# Tuning a minibinder against a PqqD family protein

The target is a PqqD family protein from Nocardiopsis, or possibly one domain of it.

Target sequence: MRPSRHVHAVVSEHGAMLLDVRGRGHWTFLSSTAALLWSHLTAGVDTTEASVTVADRYRVDPALVESDTWALVEGLLARRLLVLDSGEDR

The design is a 94-residue minibinder with this starting sequence: MMSERRRRIRERAIREFKRPGPYPVVITFSQEELMEELKEEIDKAKSKEEAYDRIRKVAADLDLESGNEEFADQVYELIKKNMPEIAEKIDRKL

Folding the sequences together gives this model.
């Protein structure tokens, strides 16, 4: 998966702010956990691997993190902030 | 200071997560909503310096887990670049 080219991102270990400049503009805040997942996903890491890495970082059950990752990906795709590698970004 | 709208969004997100440990939170708002909140904060300020501090605090309040100065500064720069009306409103402050 990859970030939309229309997104201007500020990403840190404390969170992320994503500005989608399409239309009148939309701002999306990601908490620190969501921002870490975003960083892995937009670097091409698959959902399972990203989930394991984040679960290890925060000392939580990987199954819970993978469930959260699926929900996050669905939300980001629906908002067109994240794009599938084979998908159109327009 | 956090607006009531921003606080309600955060409180709803927190209520929906009922498990221990950190978990991802996603909050989306329009540029119009952010603009309105920033203008309200500038109107409350008594000086240009206070207006800048209030805008930085809005950016810091978007960090649901903790205030982080570097993150807030980076968000503020993004706001300034994409919302020149905010910079102009601060410049008119006495």
């Amino acid at each position: 998966m990859r970030p939309s080219r229309h997104v201007h991102a500020v990403v840190s270990e404390h969170g992320a702010m994503l500005l989608d400049v399409r239309g009148r503009g939309h701002w999306t805040f990601l908490s620190s956990t969501a921002a870490l997942l975003w960083s892995h996903l937009t670097a091409g890491v698959d959902t399972t691997e990203a989930s394991v890495t984040v679960a290890d970082r925060y000392r939580v059950d990987p199954a819970l993190v993978e469930s959260d990752t699926w929900a996050l990906v669905e939300g980001l795709l629906a908002r067109r902030l994240l794009v599938l590698d084979s998908g159109e970004d327009r | 200071m956090m607006s009531e709208r921003r606080r309600r969004i955060r409180e709803r997100a927190i209520r929906e997560f009922k498990r221990p440990g950190p978990y991802p939170v996603v909050i989306t708002f329009s540029q119009e909503e952010l603009m309105e909140e920033l203008k309200e904060e500038i109107d409350k300020a008594k000086s240009k310096e206070e207006a800048y501090d209030r805008i930085r605090k809005v950016a810091a309040d978007l960090d649901l887990e903790s205030g982080n100065e570097e993150f807030a500064d980076q968000v503020y720069e993004l706001i300034k670049k994409n919302m020149p009306e905010i910079a102009e409103k601060i410049d008119r402050k006495l």

The site spans target strands carrying Val10, Met17, Trp27 and Phe29, along with neighbouring loops and helices. The binder lays its own strand against the target's through backbone hydrogen bonds, with helices and loops covering the surrounding surface.

All structures and binding outcomes here are predictions, with no experiments behind them. Each variant is compared with the parent sequence, the best design so far, and its substitutions are carried forward only if it does better.

## V75T

Is binding to the target preserved in the V75T variant?

Result: Preserved and improved, according to the prediction.

Binder position 75, in the fourth helix, rests against target Met17 as either valine or threonine. Threonine keeps the branched shape but swaps a methyl for a hydroxyl. Elsewhere, binder Pro22 reaches target Val60 and binder Phe71 reaches target His14, while binder Phe29 leaves target Met17. These shifts offer no clear explanation for the gain. This variant becomes the parent sequence.

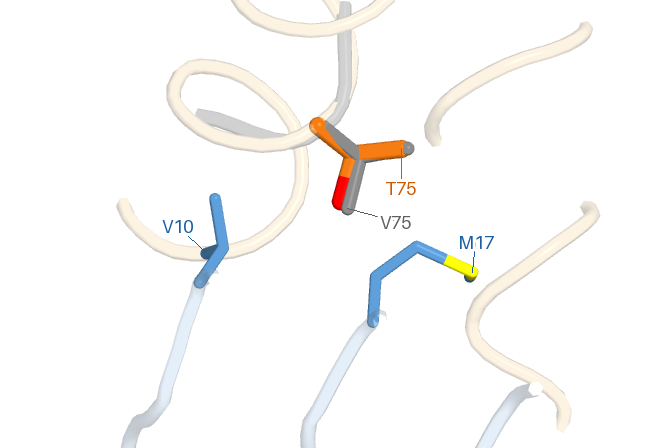
V75T beside target Val10 and Met17, with the old side chain in gray, the new one in orange and target residues in blue. Each close-up shows one of several predicted models, with close polar atoms joined by dashes; the text counts only contacts that most of the models share.

## A13E and D63V

Is the pair A13E and D63V affinity-enhancing, affinity-reducing or affinity-neutral?

Result: Affinity-enhancing, as modelled.

Binder position 13, in the first helix, has no lasting target contact before or after. In the third helix, binder Asp63 grazes target His14 and Phe29, whereas valine grazes target Met17 and Phe29. Removing a charge beside this hydrophobic patch may help, though neither substitution is tested alone. Both join V75T in the parent sequence.

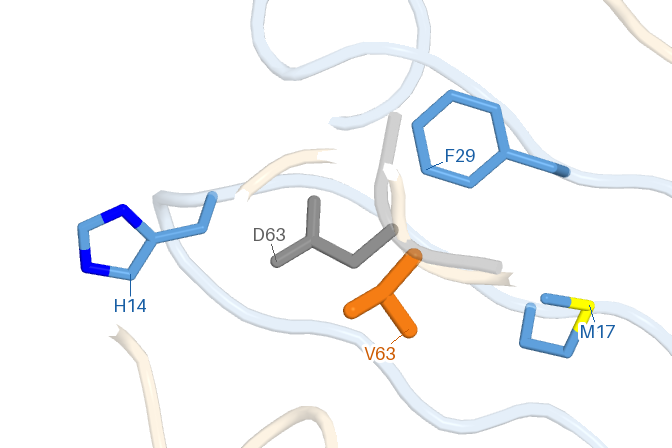
D63V with target His14, Met17 and Phe29.

## P22M

How does P22M look for binding?

Result: Unremarkable, with predicted binding about the same.

Binder Pro22 sits in a loop against target Tyr58. The longer, flexible methionine meets target Thr33 and Val60 instead, while binder Pro24 loses its contact with that threonine. It appears to be an even trade, and the parent sequence stays.

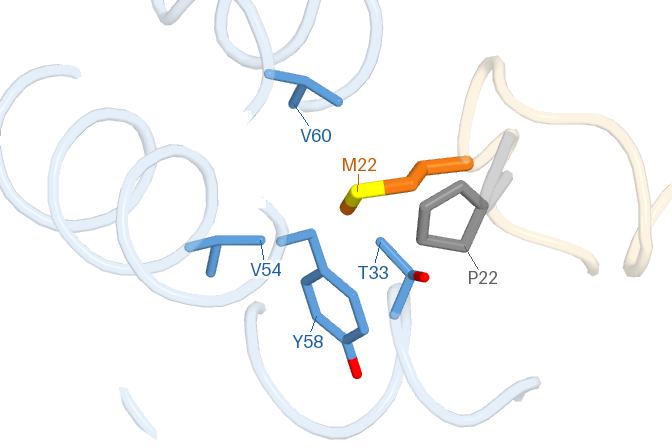
P22M with target Thr33, Val54, Tyr58 and Val60.

## S30M and L78Y

Do S30M and L78Y bring about stronger binding than the parent sequence has?

Result: No, predicted binding weakens sharply.

On the binder strand, Met30 lies against target Arg24 and His26, where serine only skims the surface. In the fourth helix, binder Tyr78 keeps leucine's contact with target Trp27 and adds target His8, Val10 and Met17, hydrogen bonding to the histidine's backbone. However, binder Ile27 loses its packing with target Phe29, and binder Thr75 leaves target Met17. The added bulk at either position may displace a better fit.

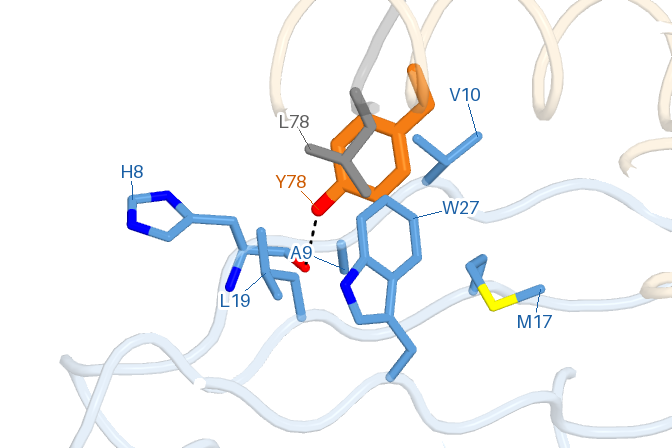
L78Y with target His8, Ala9, Val10, Met17, Leu19 and Trp27.

## F17Y and R19N

What consequence do F17Y and R19N have for binding?

Result: Essentially none; computed binding is about the same.

Both lie in a binder loop, where Phe17 brushes target Asp68. Binder Arg19 forms a salt bridge with that aspartate and leans on target Val60 and Leu64. Neither replacement keeps a steady contact, which suggests these interactions contribute little, as is common for salt bridges that compete with water.

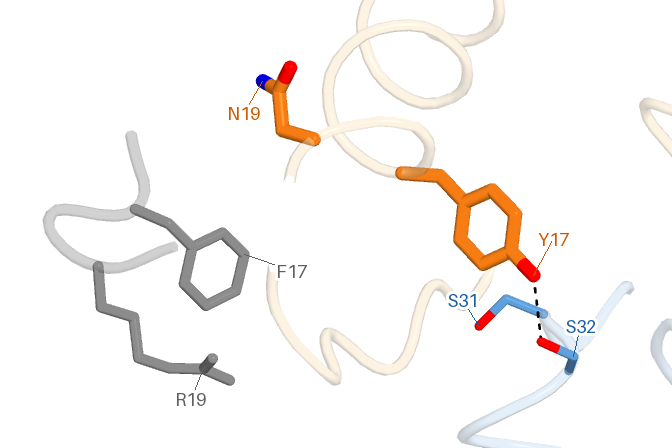
R19N and F17Y with target Ser31 and Ser32, the old binder overlaid on the new pose.

## L62R

Is binding preserved in the L62R variant?

Result: No, it is predicted to be greatly reduced.

Binder Leu62, in the third helix, lightly touches target Met17 and Phe29. Arginine presses against that phenylalanine, while binder Ile27 and Leu64 lose their packing with it. A long, charged side chain probably suits this oily patch poorly and unsettles its neighbours.

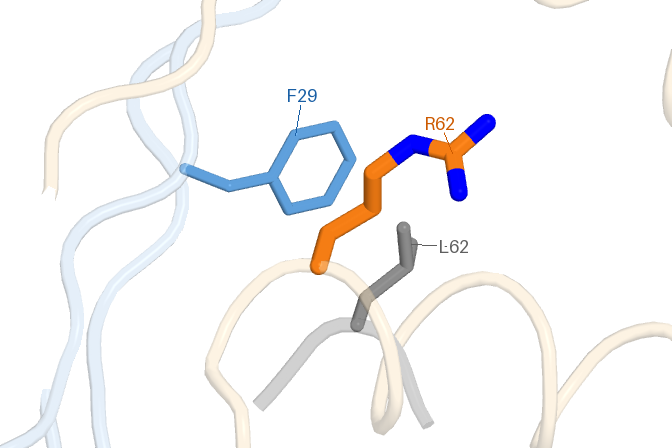
L62R with target Phe29, the old binder overlaid on the new pose.

## F71T and I79L

Do F71T and I79L together count as affinity-enhancing, affinity-reducing or affinity-neutral?

Result: Strongly affinity-reducing in the prediction.

Both sit in the binder's fourth helix, where Phe71 covers target Val10, Ser12, His14, Gly15, Ala16 and Phe29. Threonine retains only the first two, adding a hydrogen bond to the serine, and binder Asn68 loses its hydrogen bond to target His14. Binder position 79 still meets target Trp27. Losing the broad ring is a plausible cause, but I79L may contribute.

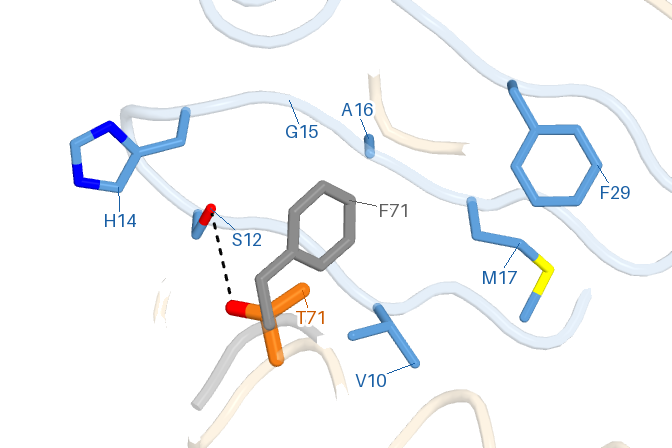
F71T with target Val10, Ser12, His14, Gly15, Ala16, Met17 and Phe29.

## I27L

How does I27L look for binding?

Result: Unremarkable; modelled binding holds about level.

At this binder strand position, both residues nestle against target Phe29 and share a backbone hydrogen bond with it. Leucine matches isoleucine in size and hydrophobicity, and the different branching seems tolerated. The parent sequence keeps isoleucine.

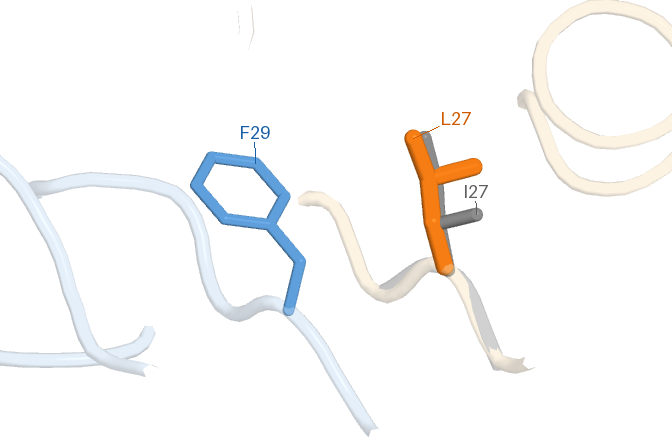
I27L with target Phe29.

## I79K

Does I79K give stronger binding than the parent sequence?

Result: No, computed binding is much weaker.

Lysine still lies against target Trp27, as binder Ile79 does, but the surrounding packing changes. Binder Phe29 shifts from target Trp27 to target Phe29, which loses its packing with binder Ile27 and Leu64. The likely problem is a charge within a hydrophobic cluster.

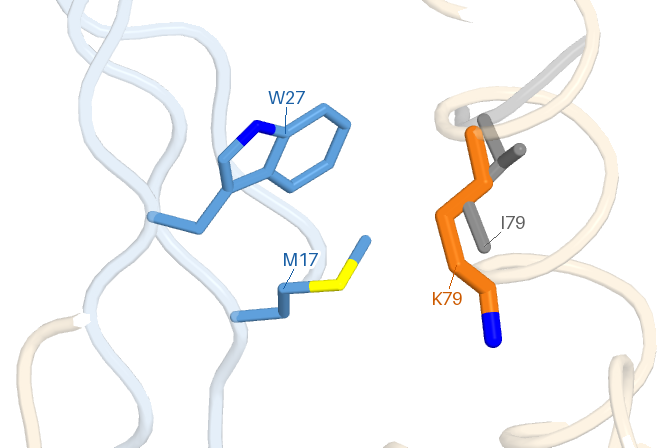
I79K with target Met17 and Trp27.

## P24V and V63F

What do P24V and V63F do to binding?

Result: Predicted binding becomes far weaker.

In the binder loop, Pro24 touches target Thr33, Ala34 and Asp68. Valine trades the threonine for target Leu72 and adds a backbone hydrogen bond to the aspartate. Binder Arg19 loses its salt bridge, while binder Glu13 and Glu16 form new ones with target Arg79. Meanwhile, binder Phe63 presses into target Met17 and Phe29. A loop freed from proline's rigidity, crowding by the new ring, or both could be responsible.

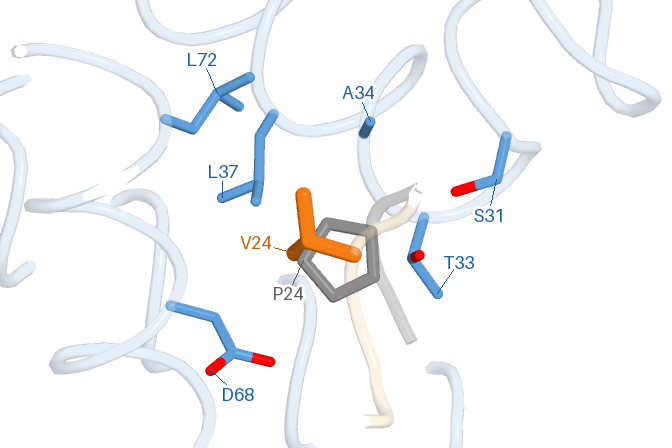
P24V with target Ser31, Thr33, Ala34, Leu37, Asp68 and Leu72.

## L34F

Is binding preserved with L34F?

Result: No, it is reduced in the prediction.

Binder Leu34, in the second helix, rests on target Trp27. Phenylalanine reaches target Phe29 as well, but binder Ile27 and Leu64 stop packing there, and the ring of binder Phe29 leaves target Trp27. The larger residue seems to compete for space already well filled.

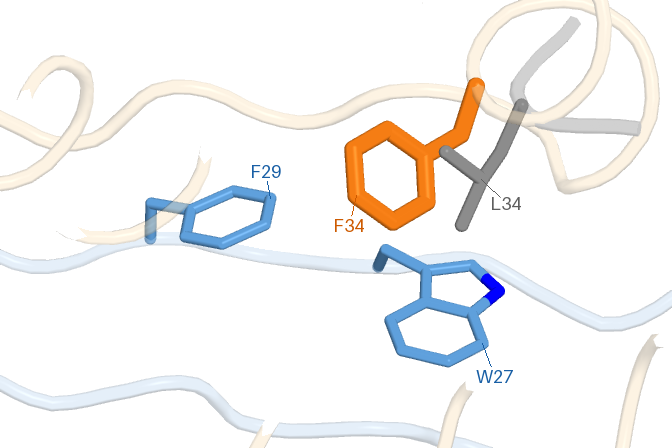
L34F with target Trp27 and Phe29.

## F71Y

Is F71Y affinity-enhancing, affinity-reducing or affinity-neutral?

Result: Affinity-reducing by a wide margin, as computed.

Binder Tyr71 gains a hydrogen bond to the backbone of target Ala16, but gives up phenylalanine's packing with target His14, Ala16 and Phe29. Binder Thr75 also leaves target Met17. Accommodating a single hydroxyl apparently pulls the ring out of place, at a cost the new bond cannot repay.

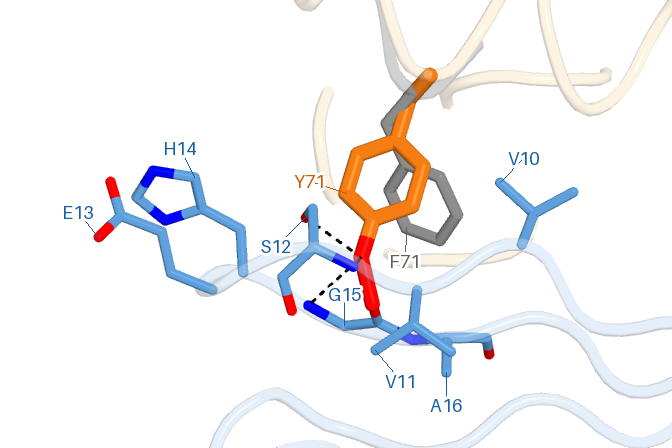
F71Y with target Val10, Val11, Ser12, Glu13, His14, Gly15 and Ala16.

## F29Y

How does F29Y look for binding?

Result: Poor; predicted binding deteriorates.

On the binder strand, Phe29 holds target Trp27 through both a backbone hydrogen bond and side-chain packing. Tyrosine keeps only the bond, and binder Ile27 and Leu64 lose their packing with target Phe29. The polar tip probably fits badly in this nonpolar cluster.

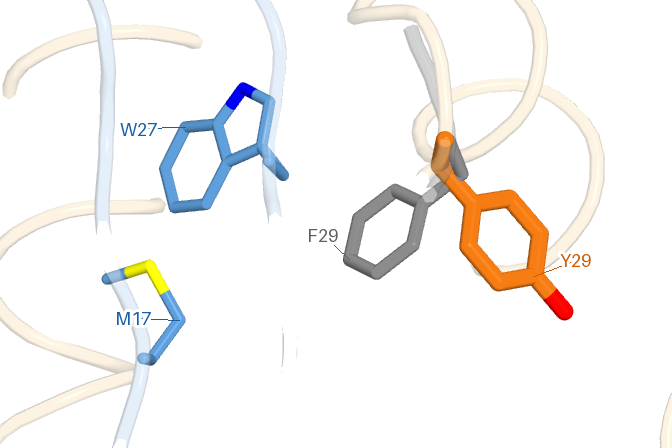
F29Y with target Met17 and Trp27.

## V63Y

Does V63Y bring about stronger binding than the parent sequence has?

Result: No, modelled binding falls steeply.

Binder Val63 only skims target Phe29. Tyrosine sits firmly against it, while binder Leu64 and Phe71 lose contact with it. Tested alone, this substitution supports the idea that the earlier Phe63 is also too bulky.

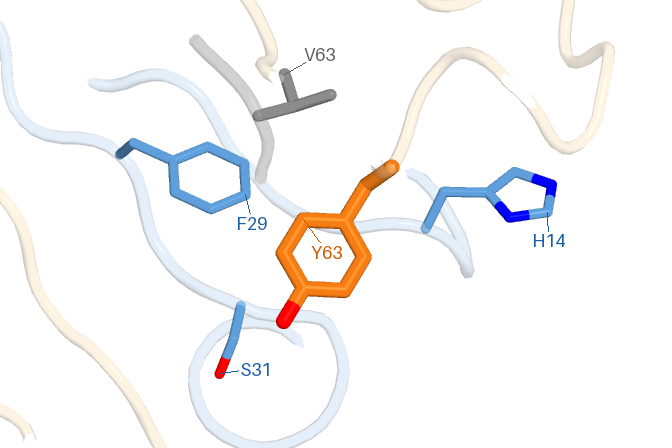
V63Y with target His14, Phe29 and Ser31, the old binder overlaid on the new pose.

## G21R and I27L

What consequence do G21R and I27L have for binding?

Result: None to speak of in the prediction.

In the binder loop, Gly21 grazes target Val60, whereas arginine makes a backbone hydrogen bond with target Thr33. Binder Leu27 again preserves isoleucine's contacts. The salt bridge from binder Arg19 to target Asp68 disappears, another hint that it is dispensable.

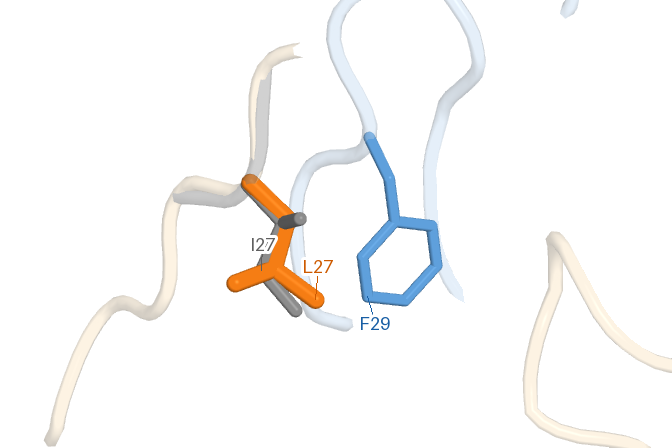
I27L with target Phe29.

## I27A and L78F

Is binding preserved with I27A and L78F?

Result: No, it is expected to be reduced.

Binder Ala27 keeps the backbone hydrogen bond to target Phe29, but its lone methyl no longer packs there. Binder Phe78 spreads beyond target Trp27 to target His8, Ala9, Val10, Met17 and Leu19, while binder Phe71 loses target Val10. A gap at one position, crowding at the other, or both may explain the decline.

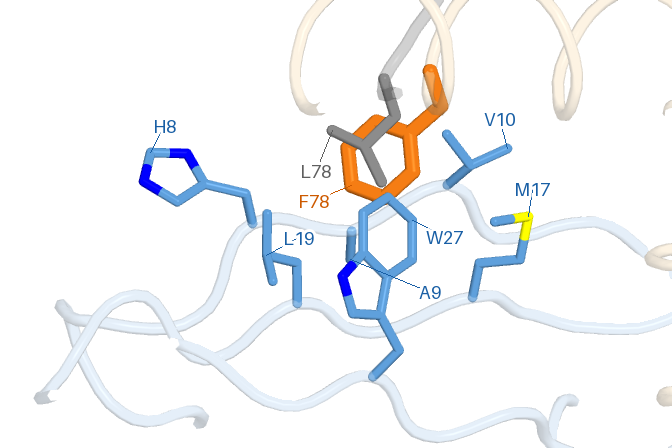
L78F with target His8, Ala9, Val10, Met17, Leu19 and Trp27.

## E65D and L78I

Are E65D and L78I together affinity-enhancing, affinity-reducing or affinity-neutral?

Result: Affinity-reducing, as predicted.

Binder Glu65, in a loop, has no steady partner on the target, while the shorter aspartate hydrogen bonds to target His14. Binder Ile78 keeps target Trp27 and adds target Met17. Yet binder Phe29 loses its packing with target Trp27, as do binder Ile27 and Leu64 with target Phe29. Those losses may outweigh the gains, and either substitution could cause them.

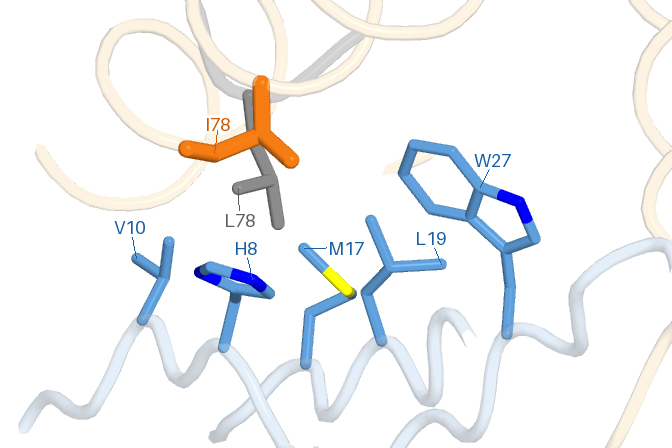
L78I with target His8, Val10, Met17, Leu19 and Trp27.

## The final design

The best design carries A13E, D63V and V75T. It is predicted to bind far better than the starting design, and its interface is modelled with confidence.

Final sequence: MMSERRRRIREREIREFKRPGPYPVVITFSQEELMEELKEEIDKAKSKEEAYDRIRKVAADLVLESGNEEFADQTYELIKKNMPEIAEKIDRKL

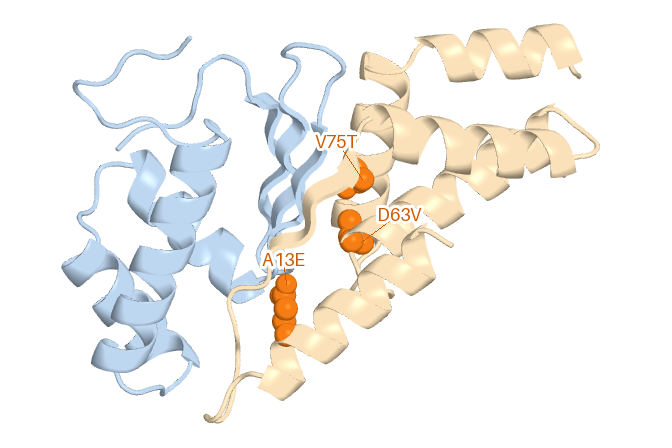
The final complex, with the target in pale blue, the binder in pale orange and the side chains changed from the start as orange spheres.

## What this target wants from a binder

The predictions favor a paired strand surrounded by snug hydrophobic packing. Binder Ile27 and Phe29 supply backbone hydrogen bonds and cover target Phe29 and Trp27, respectively. Binder position 27 accepts isoleucine or leucine, while positions 29 and 71 prefer phenylalanine to tyrosine, especially 71.

Around target Trp27, the favored binder residues are aliphatic: Leu34, Leu78 and Ile79, although Leu78 is only ever changed alongside another residue. Beside target Met17, threonine does better than valine at binder position 75, and the best design has leucine at 62 and a compact valine at 63. Binder loop positions 17, 19, 21 and 22 tolerate the substitutions tried.

The predictions argue against positive charge at binder positions 62 and 79, aromatic bulk at 34 and 63, and new contacts bought at the expense of existing packing around target Trp27 and Phe29.